# Fitting a nanobody to a YlxR domain

An aspartate sits on a loop of the target, offering both a charged side chain and a backbone for hydrogen bonding. Nearby, a strand and a helix present a patch of nonpolar side chains. This site belongs to a YlxR domain-containing protein from Nocardioidaceae, and the binder is a 126-residue nanobody.

Target sequence: MTTPVRMCAGCRGRADKPTLVRLVWDGGSAVTIDEQQLLPGRGVYVHPACVERALKTRALARGLRRQLDAAAVRNVLASLSVG

Starting nanobody: EVQLLESGGGLVQAGDSLRLSCAASGRTSSISIMGWFRQAPGKEREFVAAINSSGDSTYYADSVKGRFTISRDNAKNTVYLQMNSLKPEDTAIYYCAAFPSVTGGSSGGGLRSAYWGQGTQVTVSS

In silico complex, binder last:
């Protein structure tokens, strides 16, 4: 089975889907971080290292059509298990 | 911190119905998406159904579409999964999950990307 590839919203480089963080629009007013990439719906992908760039350039907000709480994004990402 | 408690699982025969409940407590105002996932022995956990915070968007795995219905009672912070026409392949531990919002105004401290319940067993005999 080949691993799916997605484009990082921050650096615009292609990467294996499991190496990226997914943010997904919930169909209403909210966005959530889909760490395990299990949720359906419209989503945007970004390298963990590229999150700050993607926040500063508004690439994540534009892709999701939603304003993001940068502190909330950073705090959730800091709590993720990478092991 | 958010705690999720599933209930409603059990042993039933093929063709029967069950209704699962998942009650959320704690910092529930930060929760956007709630949903159900399941894991059969020796298999990876798979998506079953999800519902957004307002309840106006619902999502289903193809394998359950038309048989399962997800719904939400925000006054009780509870999500439900009505499972009709159950099949032996629906046998699994069903996990409730809750996913916080990262849009506007949310507190950043202590949030995780997802919160999971301890699971409730559903067994469907033929």
């Amino acid at each position: 089975m080949t691993t799916p590839v997605r484009m990082c919203a921050g650096c615009r480089g292609r990467a294996d889907k499991p190496t990226l963080v997914r943010l997904v629009w919930d169909g209403g007013s909210a966005v959530t971080i889909d760490e395990q990439q299990l949720l359906p719906g419209r989503g945007v992908y970004v390298h963990p290292a590229c999150v700050e760039r993607a926040l500063k350039t508004r690439a994540l907000a534009r892709g999701l059509r939603r304003q993001l709480d940068a502190a909330a994004v950073r705090n959730v990402l800091a709590s993720l298990s990478v092991g | 911190e958010v705690q999720l408690l599933e209930s409603g699982g059990g042993l039933v025969q093929a063709g029967d119905s069950l209704r699962l409940s998942c009650a959320a407590s704690g910092r529930t105002s930060s929760i956007s998406i709630m949903g159900w996932f399941r894991q059969a022995p020796g298999k990876e956990r798979e998506f079953v159904a999800a519902i957004n915070s307002s309840g106006d968007s619902t999502y289903y795995a193809d394998s359950v579409k038309g048989r399962f219905t997800i719904s939400r009672d925000n006054a009780k912070n509870t999500v439900y999964l009505q499972m009709n026409s159950l099949k032996p392949e629906d046998t699994a531990i069903y996990y409730c999950a809750a996913f916080p919002s990262v849009t506007g105004g949310s507190s950043g401290g202590g949030l995780r990307s997802a919160y999971w319940g301890q699971g409730t067993q559903v067994t469907v005999s033929s």

Every structure and change in binding described here is computed, not measured. Each round edits the working design, meaning the best so far. Edits always belong to the binder, whose recognition loops are CDR1, CDR2 and CDR3. Numbering runs sequentially along each chain, without an antibody scheme.

## Round 1: Asn52→Gln and Phe99→Asp

Q: Asn52 in CDR2 hydrogen-bonds to the backbone of that aspartate, target Asp26, while Phe99 in CDR3 rests against target Thr32 and Leu39. Would these edits give a better binder?

A: No, a far worse one is predicted, with no reliable placement on the target. Putting a charge against leucine is probably costly, though the longer glutamine may also misplace a hydrogen bond.

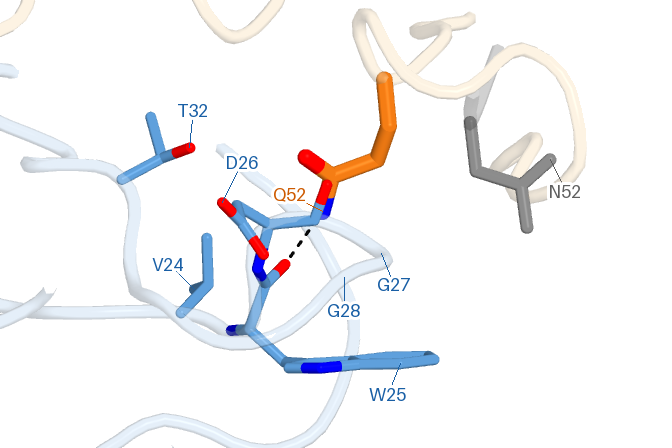
Asn52→Gln near target Trp25, Asp26 and Gly27, with the old side chain gray, the new one orange and target residues blue. Each close-up shows one of several predicted models, with close polar atoms joined by dashes; some don't hold up in repeat predictions, and the text doesn't count them.

## Round 2: Asn52→His and Thr103→His

Q: Asn52 meets target Asp26, and Thr103 in CDR3 lies against target Ala30 and Val31. Is a histidine at each position predicted to be an improvement?

A: No, a large step backward. The binding geometry becomes uncertain, perhaps because the rings need more room than these compact residues occupy.

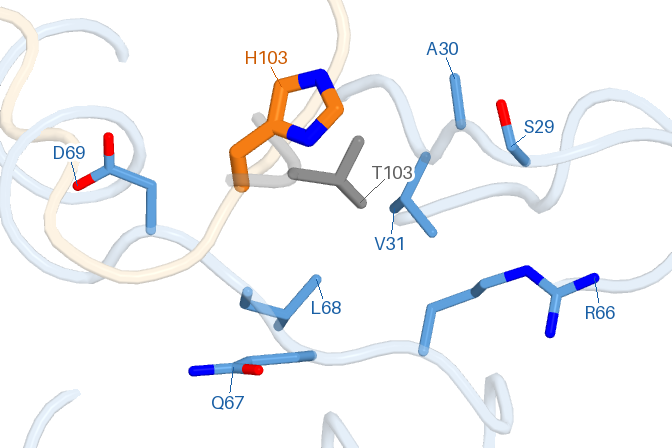
Thr103→His, overlaid on the earlier pose, near target Ala30 and Val31.

## Round 3: Val102→Arg and Gly105→Tyr

Q: In CDR3, Val102 nestles among target Val31, Ile33, Ala72 and Val73, with backbone hydrogen bonds to Val31 and Asp69. Gly105 only grazes target Asp69. Would this variant be preferred?

A: No, the working design is predicted to bind far better. The variant finds no convincing fit, plausibly because arginine brings charge into a nonpolar patch, although losing glycine's flexibility could also matter.

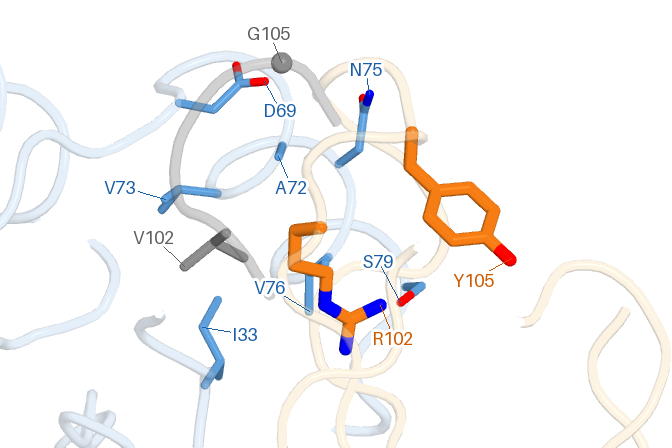
Val102→Arg and Gly105→Tyr, overlaid on the earlier pose, near target Ile33, Asp69 and Val73.

## Round 4: Val102→Tyr

Q: Val102 occupies that nonpolar patch between the target's strand and helix. Where does a tyrosine variant stand against the working design?

A: Ahead in predicted binding, so the edit is kept. Tyr102 preserves the backbone bonds and trades side-chain contact with target Val31 for Thr32 and Val76. Binder Thr103 and Gly104 gain hydrogen bonds to the backbones of target Val31 and Gln67, respectively, while Leu111 loses one to target Ser79. The larger ring probably covers the patch more fully.

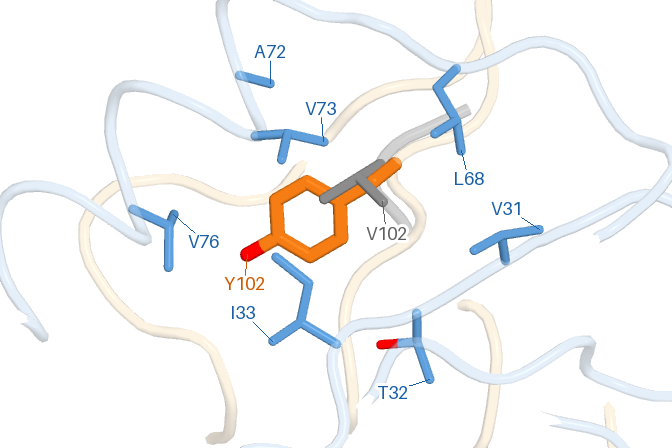
Val102→Tyr among target Thr32, Ile33, Ala72, Val73 and Val76.

## Round 5: Ile33→Phe and Gly104→Ala

Q: The binder's Ile33, in CDR1, touches target Asp26 and Leu39, and Gly104 pairs backbone to backbone with target Gln67. Would these edits strengthen the grip?

A: Yes, predicted binding strengthens, and both carry forward. Phe33 keeps the same partners, while Ala104 retains the backbone bond and adds packing against target Gln67 and Leu68. Better filling of space may explain the gain, but neither edit can be credited alone.

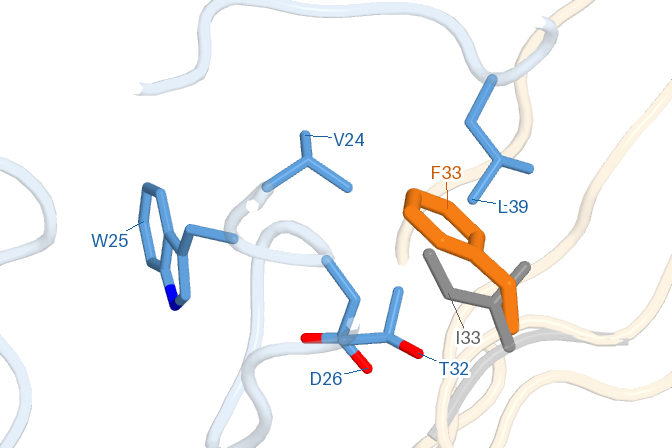
Binder Ile33→Phe beside target Trp25, Asp26 and Leu39.

## Round 6: Tyr102→Val

Q: Tyr102 spans from target Thr32 and Ile33 to Val76 on the helix. Would restoring valine give a better binder?

A: No, a worse one is predicted. Valine keeps the backbone bonds and regains target Val31, but loses Thr32 and Val76. This supports the idea that the ring's reach matters.

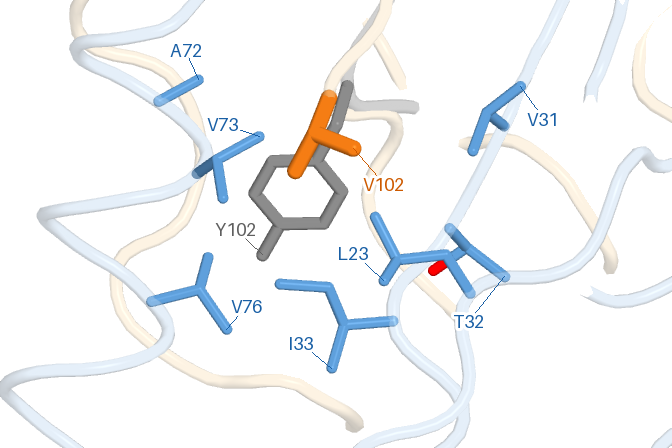
Tyr102→Val among target Val31, Ile33, Val73 and Val76.

## Round 7: Ser113→Arg

Q: Ser113 in CDR3 sits against target Ile33 and hydrogen-bonds to target Glu35. Is arginine predicted to improve on it?

A: No, it is a major setback, leaving no dependable model of the complex. Arginine can form a salt bridge with glutamate, but it may be too long for a spot where serine already reaches.

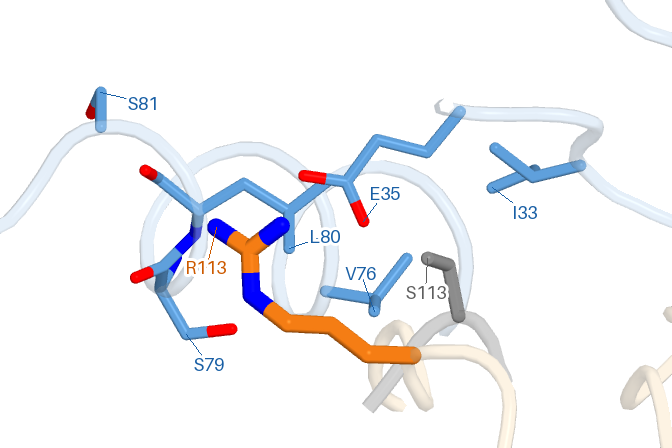
Ser113→Arg, overlaid on the earlier pose, near target Ile33 and Glu35.

## Round 8: Thr103→Val and Ala104→Leu

Q: Thr103 hydrogen-bonds to the backbone of target Ser29 and Val31, and Ala104 lies against target Gln67 and Leu68. Would this greasier pair be preferred?

A: No, the working design is expected to bind far better, and the variant's placement is unclear. Valine lacks threonine's bonding hydroxyl, and leucine may crowd the target loop. Either could be responsible.

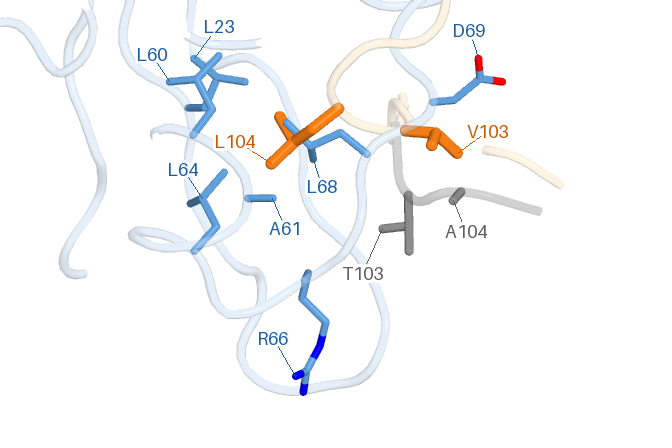
Ala104→Leu and Thr103→Val, overlaid on the earlier pose, near target Arg66, Leu68 and Asp69.

## Round 9: Arg112→Val

Q: Arg112 in CDR3 makes only glancing contact with target Val76. Where does the valine variant stand?

A: Far behind the working design in predicted binding. Val112 remains at the margin, and binder Ser107 loses its hydrogen bond to target Asp69. These small contact changes do not explain so large a drop.

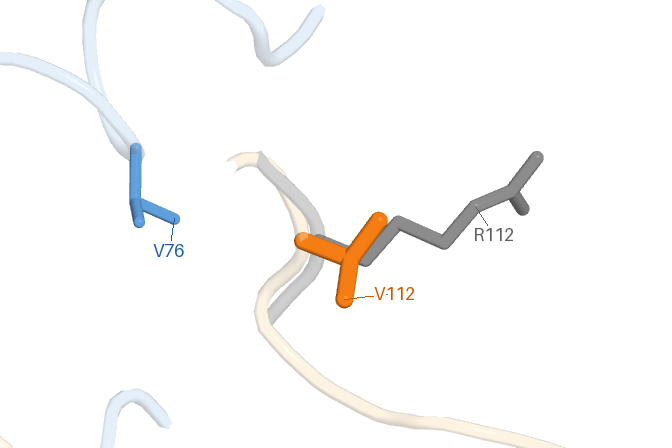
Arg112→Val beside target Val76.

## Round 10: Ser53→Thr and Tyr102→Val

Q: Ser53 in CDR2 hydrogen-bonds to target Asp26, while Tyr102 covers the nonpolar patch. Would these edits tighten the grip?

A: No, the modelled grip weakens. Thr53 loses the bonds to target Asp26, and Val102 again falls short of target Val76. Round 6 suggests that valine alone could account for the decline.

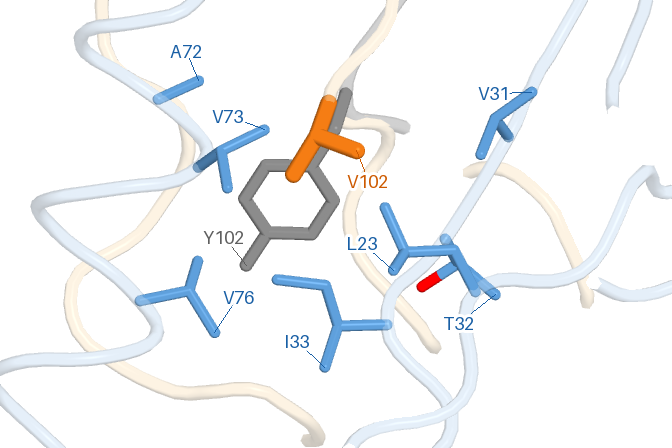
Tyr102→Val near target Thr32, Ile33 and Val76.

## Round 11: Phe99→Tyr and Ser107→Gly

Q: Phe99 leans on target Thr32 and Leu39, and Ser107 in CDR3 hydrogen-bonds to target Asp69. Would this pair make a better binder?

A: No, a roughly equivalent one is predicted, so neither edit is kept. Tyr99 holds the same contacts, while Gly107 has no lasting partner. The ring at 99 apparently tolerates a hydroxyl, and the Ser107 bond seems dispensable here.

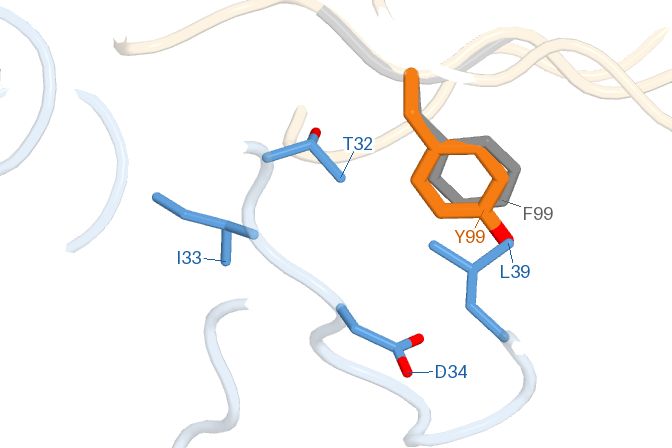
Phe99→Tyr beside target Thr32 and Leu39.

## Round 12: Phe33→Tyr and Asn52→Ser

Q: Phe33 contacts target Asp26 and Leu39, and Asn52 bonds to that aspartate's backbone. Is this variant predicted to be an improvement?

A: No, a big step backward, with no well-defined binding mode. Serine may be too short to replace asparagine's bond, or the tyrosine hydroxyl may lack a partner.

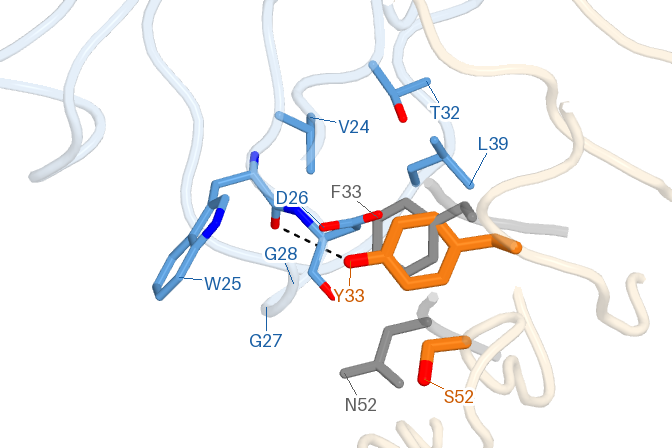
Phe33→Tyr and Asn52→Ser around target Asp26, Gly27 and Leu39.

## Round 13: Ser53→Val and Ser101→Thr

Q: Ser53 bonds to target Asp26, while Ser101 in CDR3 just brushes target Ala30 and Val31. Would branched replacements be preferred?

A: No, the working design has far better predicted binding. The variant cannot be placed reliably. Valine removes a hydroxyl suited to aspartate, and branching at either position might distort a loop.

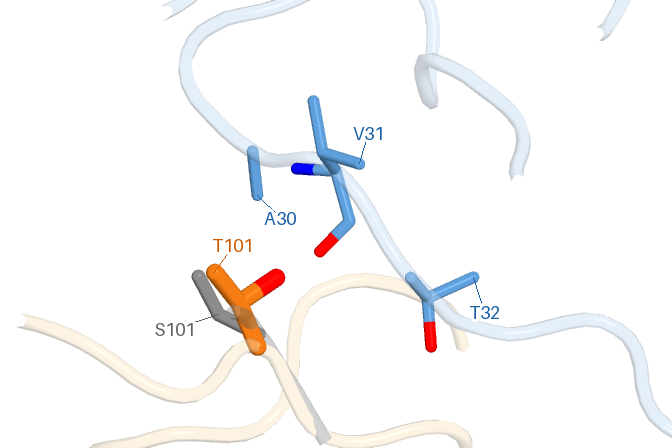
Ser101→Thr, overlaid on the earlier pose, near target Ala30, Val31 and Thr32.

## Round 14: Tyr102→Arg and Ser107→Asp

Q: Tyr102 lies against the target's helix, and Ser107 bonds to target Asp69. Where does a variant with both positions charged stand?

A: Far behind in the prediction, without a settled orientation. As in round 3, arginine probably suits the nonpolar patch poorly, and Asp107 may also repel target Asp69.

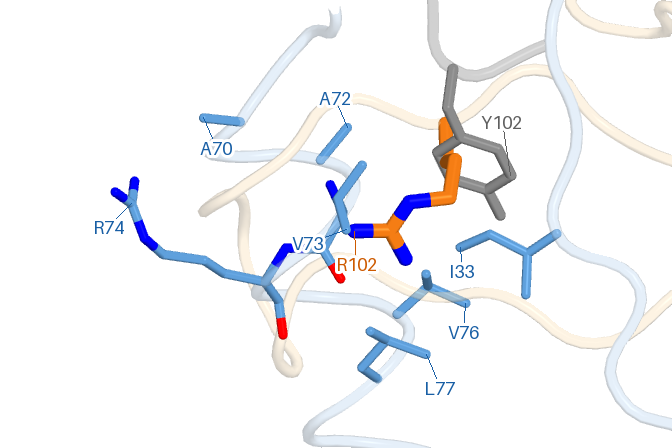
Tyr102→Arg, overlaid on the earlier pose, among target Ile33, Val73 and Val76.

## Round 15: Phe33→Leu and Thr103→Ser

Q: Phe33 rests on target Asp26 and Leu39, and Thr103 bonds to the backbone of target Ser29 and Val31. Would trimming both strengthen the grip?

A: No, predicted binding stays roughly where it is, and the working design stands. Leu33 keeps the same partners, and Ser103 still bonds to target Val31. Preserving a nonpolar side chain at 33 and a hydroxyl at 103 may be enough.

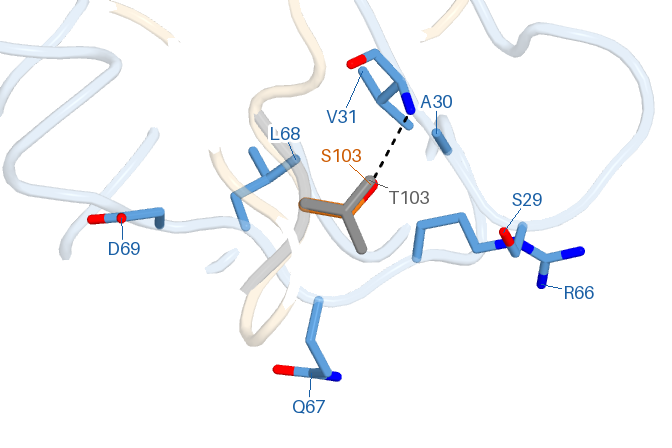
Thr103→Ser beside target Ser29, Ala30 and Val31.

## Round 16: Tyr59→Leu and Thr103→Trp

Q: Tyr59 in CDR2 lies on target Pro40 and bonds to the backbone of target Asp26. Thr103 bonds to the target backbone at Ser29 and Val31. Would these edits deliver a better binder?

A: No, a much worse one is predicted, with no trustworthy arrangement of the complex. Both edits remove bonding hydroxyls, and tryptophan is probably too bulky here.

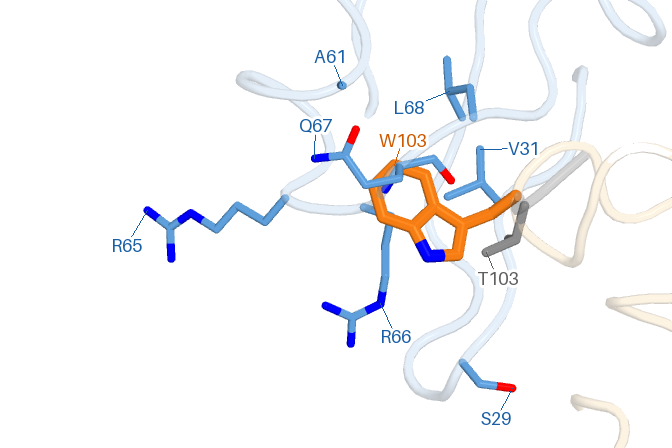
Thr103→Trp, overlaid on the earlier pose, near target Val31, Arg66 and Leu68.

## Round 17: Ala104→Ser and Gly110→Ser

Q: Ala104 touches target Gln67 and Leu68, while Gly110 in CDR3 skims target Val76. Are serines predicted to be an improvement?

A: Yes, an improvement, and both join the working design. Each keeps its predecessor's contacts. Binder Leu111 gains contact with target Asn75, while some contacts elsewhere disappear. The interface offers no clear explanation, and the edits' contributions cannot be separated.

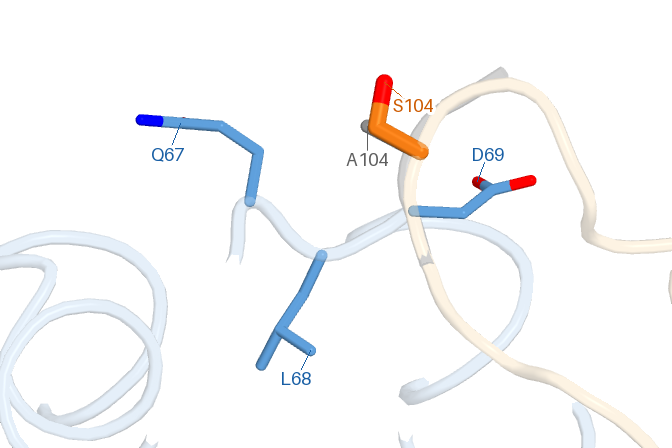
Ala104→Ser beside target Gln67, Leu68 and Asp69.

## Round 18: Phe33→Ser and Pro100→Ser

Q: Phe33 covers target Asp26 and Leu39, and the backbone of Pro100 in CDR3 bonds to target Thr32. Would serines be preferred here?

A: No, the working design is predicted to bind far better, and no clear fit emerges for the variant. Losing nonpolar bulk at 33 or proline's rigidity at 100 could each unsettle the interface.

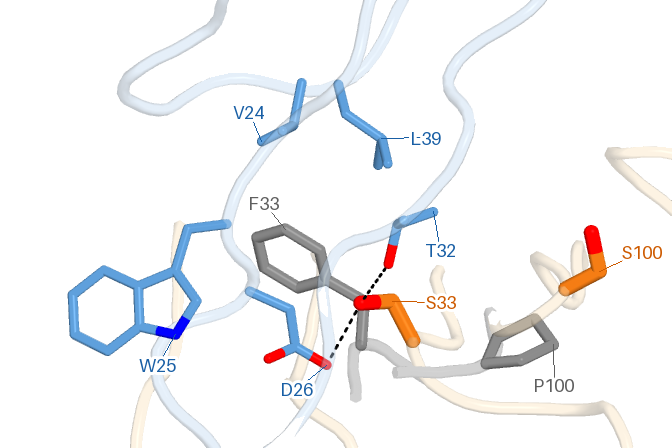
Phe33→Ser and Pro100→Ser near target Asp26, Thr32 and Leu39.

## The resulting design

The best design comes from round 17 and differs from the start by Ile33→Phe, Val102→Tyr, Gly104→Ser and Gly110→Ser. Its predicted binding is far better than the starting nanobody's, with moderate confidence in the modelled interface.

Final sequence: EVQLLESGGGLVQAGDSLRLSCAASGRTSSISFMGWFRQAPGKEREFVAAINSSGDSTYYADSVKGRFTISRDNAKNTVYLQMNSLKPEDTAIYYCAAFPSYTSGSSGGSLRSAYWGQGTQVTVSS

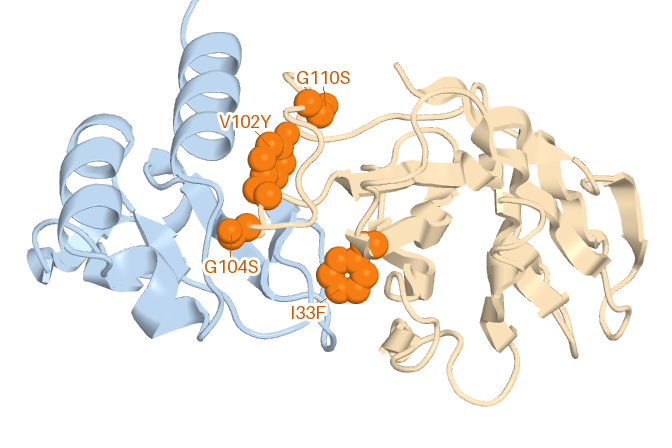
The whole final complex, with the target pale blue, the binder pale orange and side chains that differ from the start as orange spheres.

## What this target wants

The predictions favor tyrosine at binder position 102, covering target Ile33, Ala72, Val73 and Val76 while its backbone bonds to target Val31 and Asp69. This is the only gain isolated by a single edit. Next door, they favor small residues: threonine or serine at 103 to bond to the target backbone, and serine or alanine at 104 against target Gln67 and Leu68. Ser110 accompanies Ser104 in the best design.

Around target Asp26, the favored design keeps hydrogen bonds from binder Ser32, Asn52 and Tyr59. Target Leu39 is best met by phenylalanine or leucine at binder 33 and an aromatic ring at 99, while framework Phe37 and Phe47 cover target Leu38 and Pro40.

The predictions argue against Ser113→Arg and Arg112→Val, each very costly alone. Paired edits suggest, less directly, avoiding charge at 99 or 102, bulk at 103 or 104, polar groups at 33 and replacements for Asn52.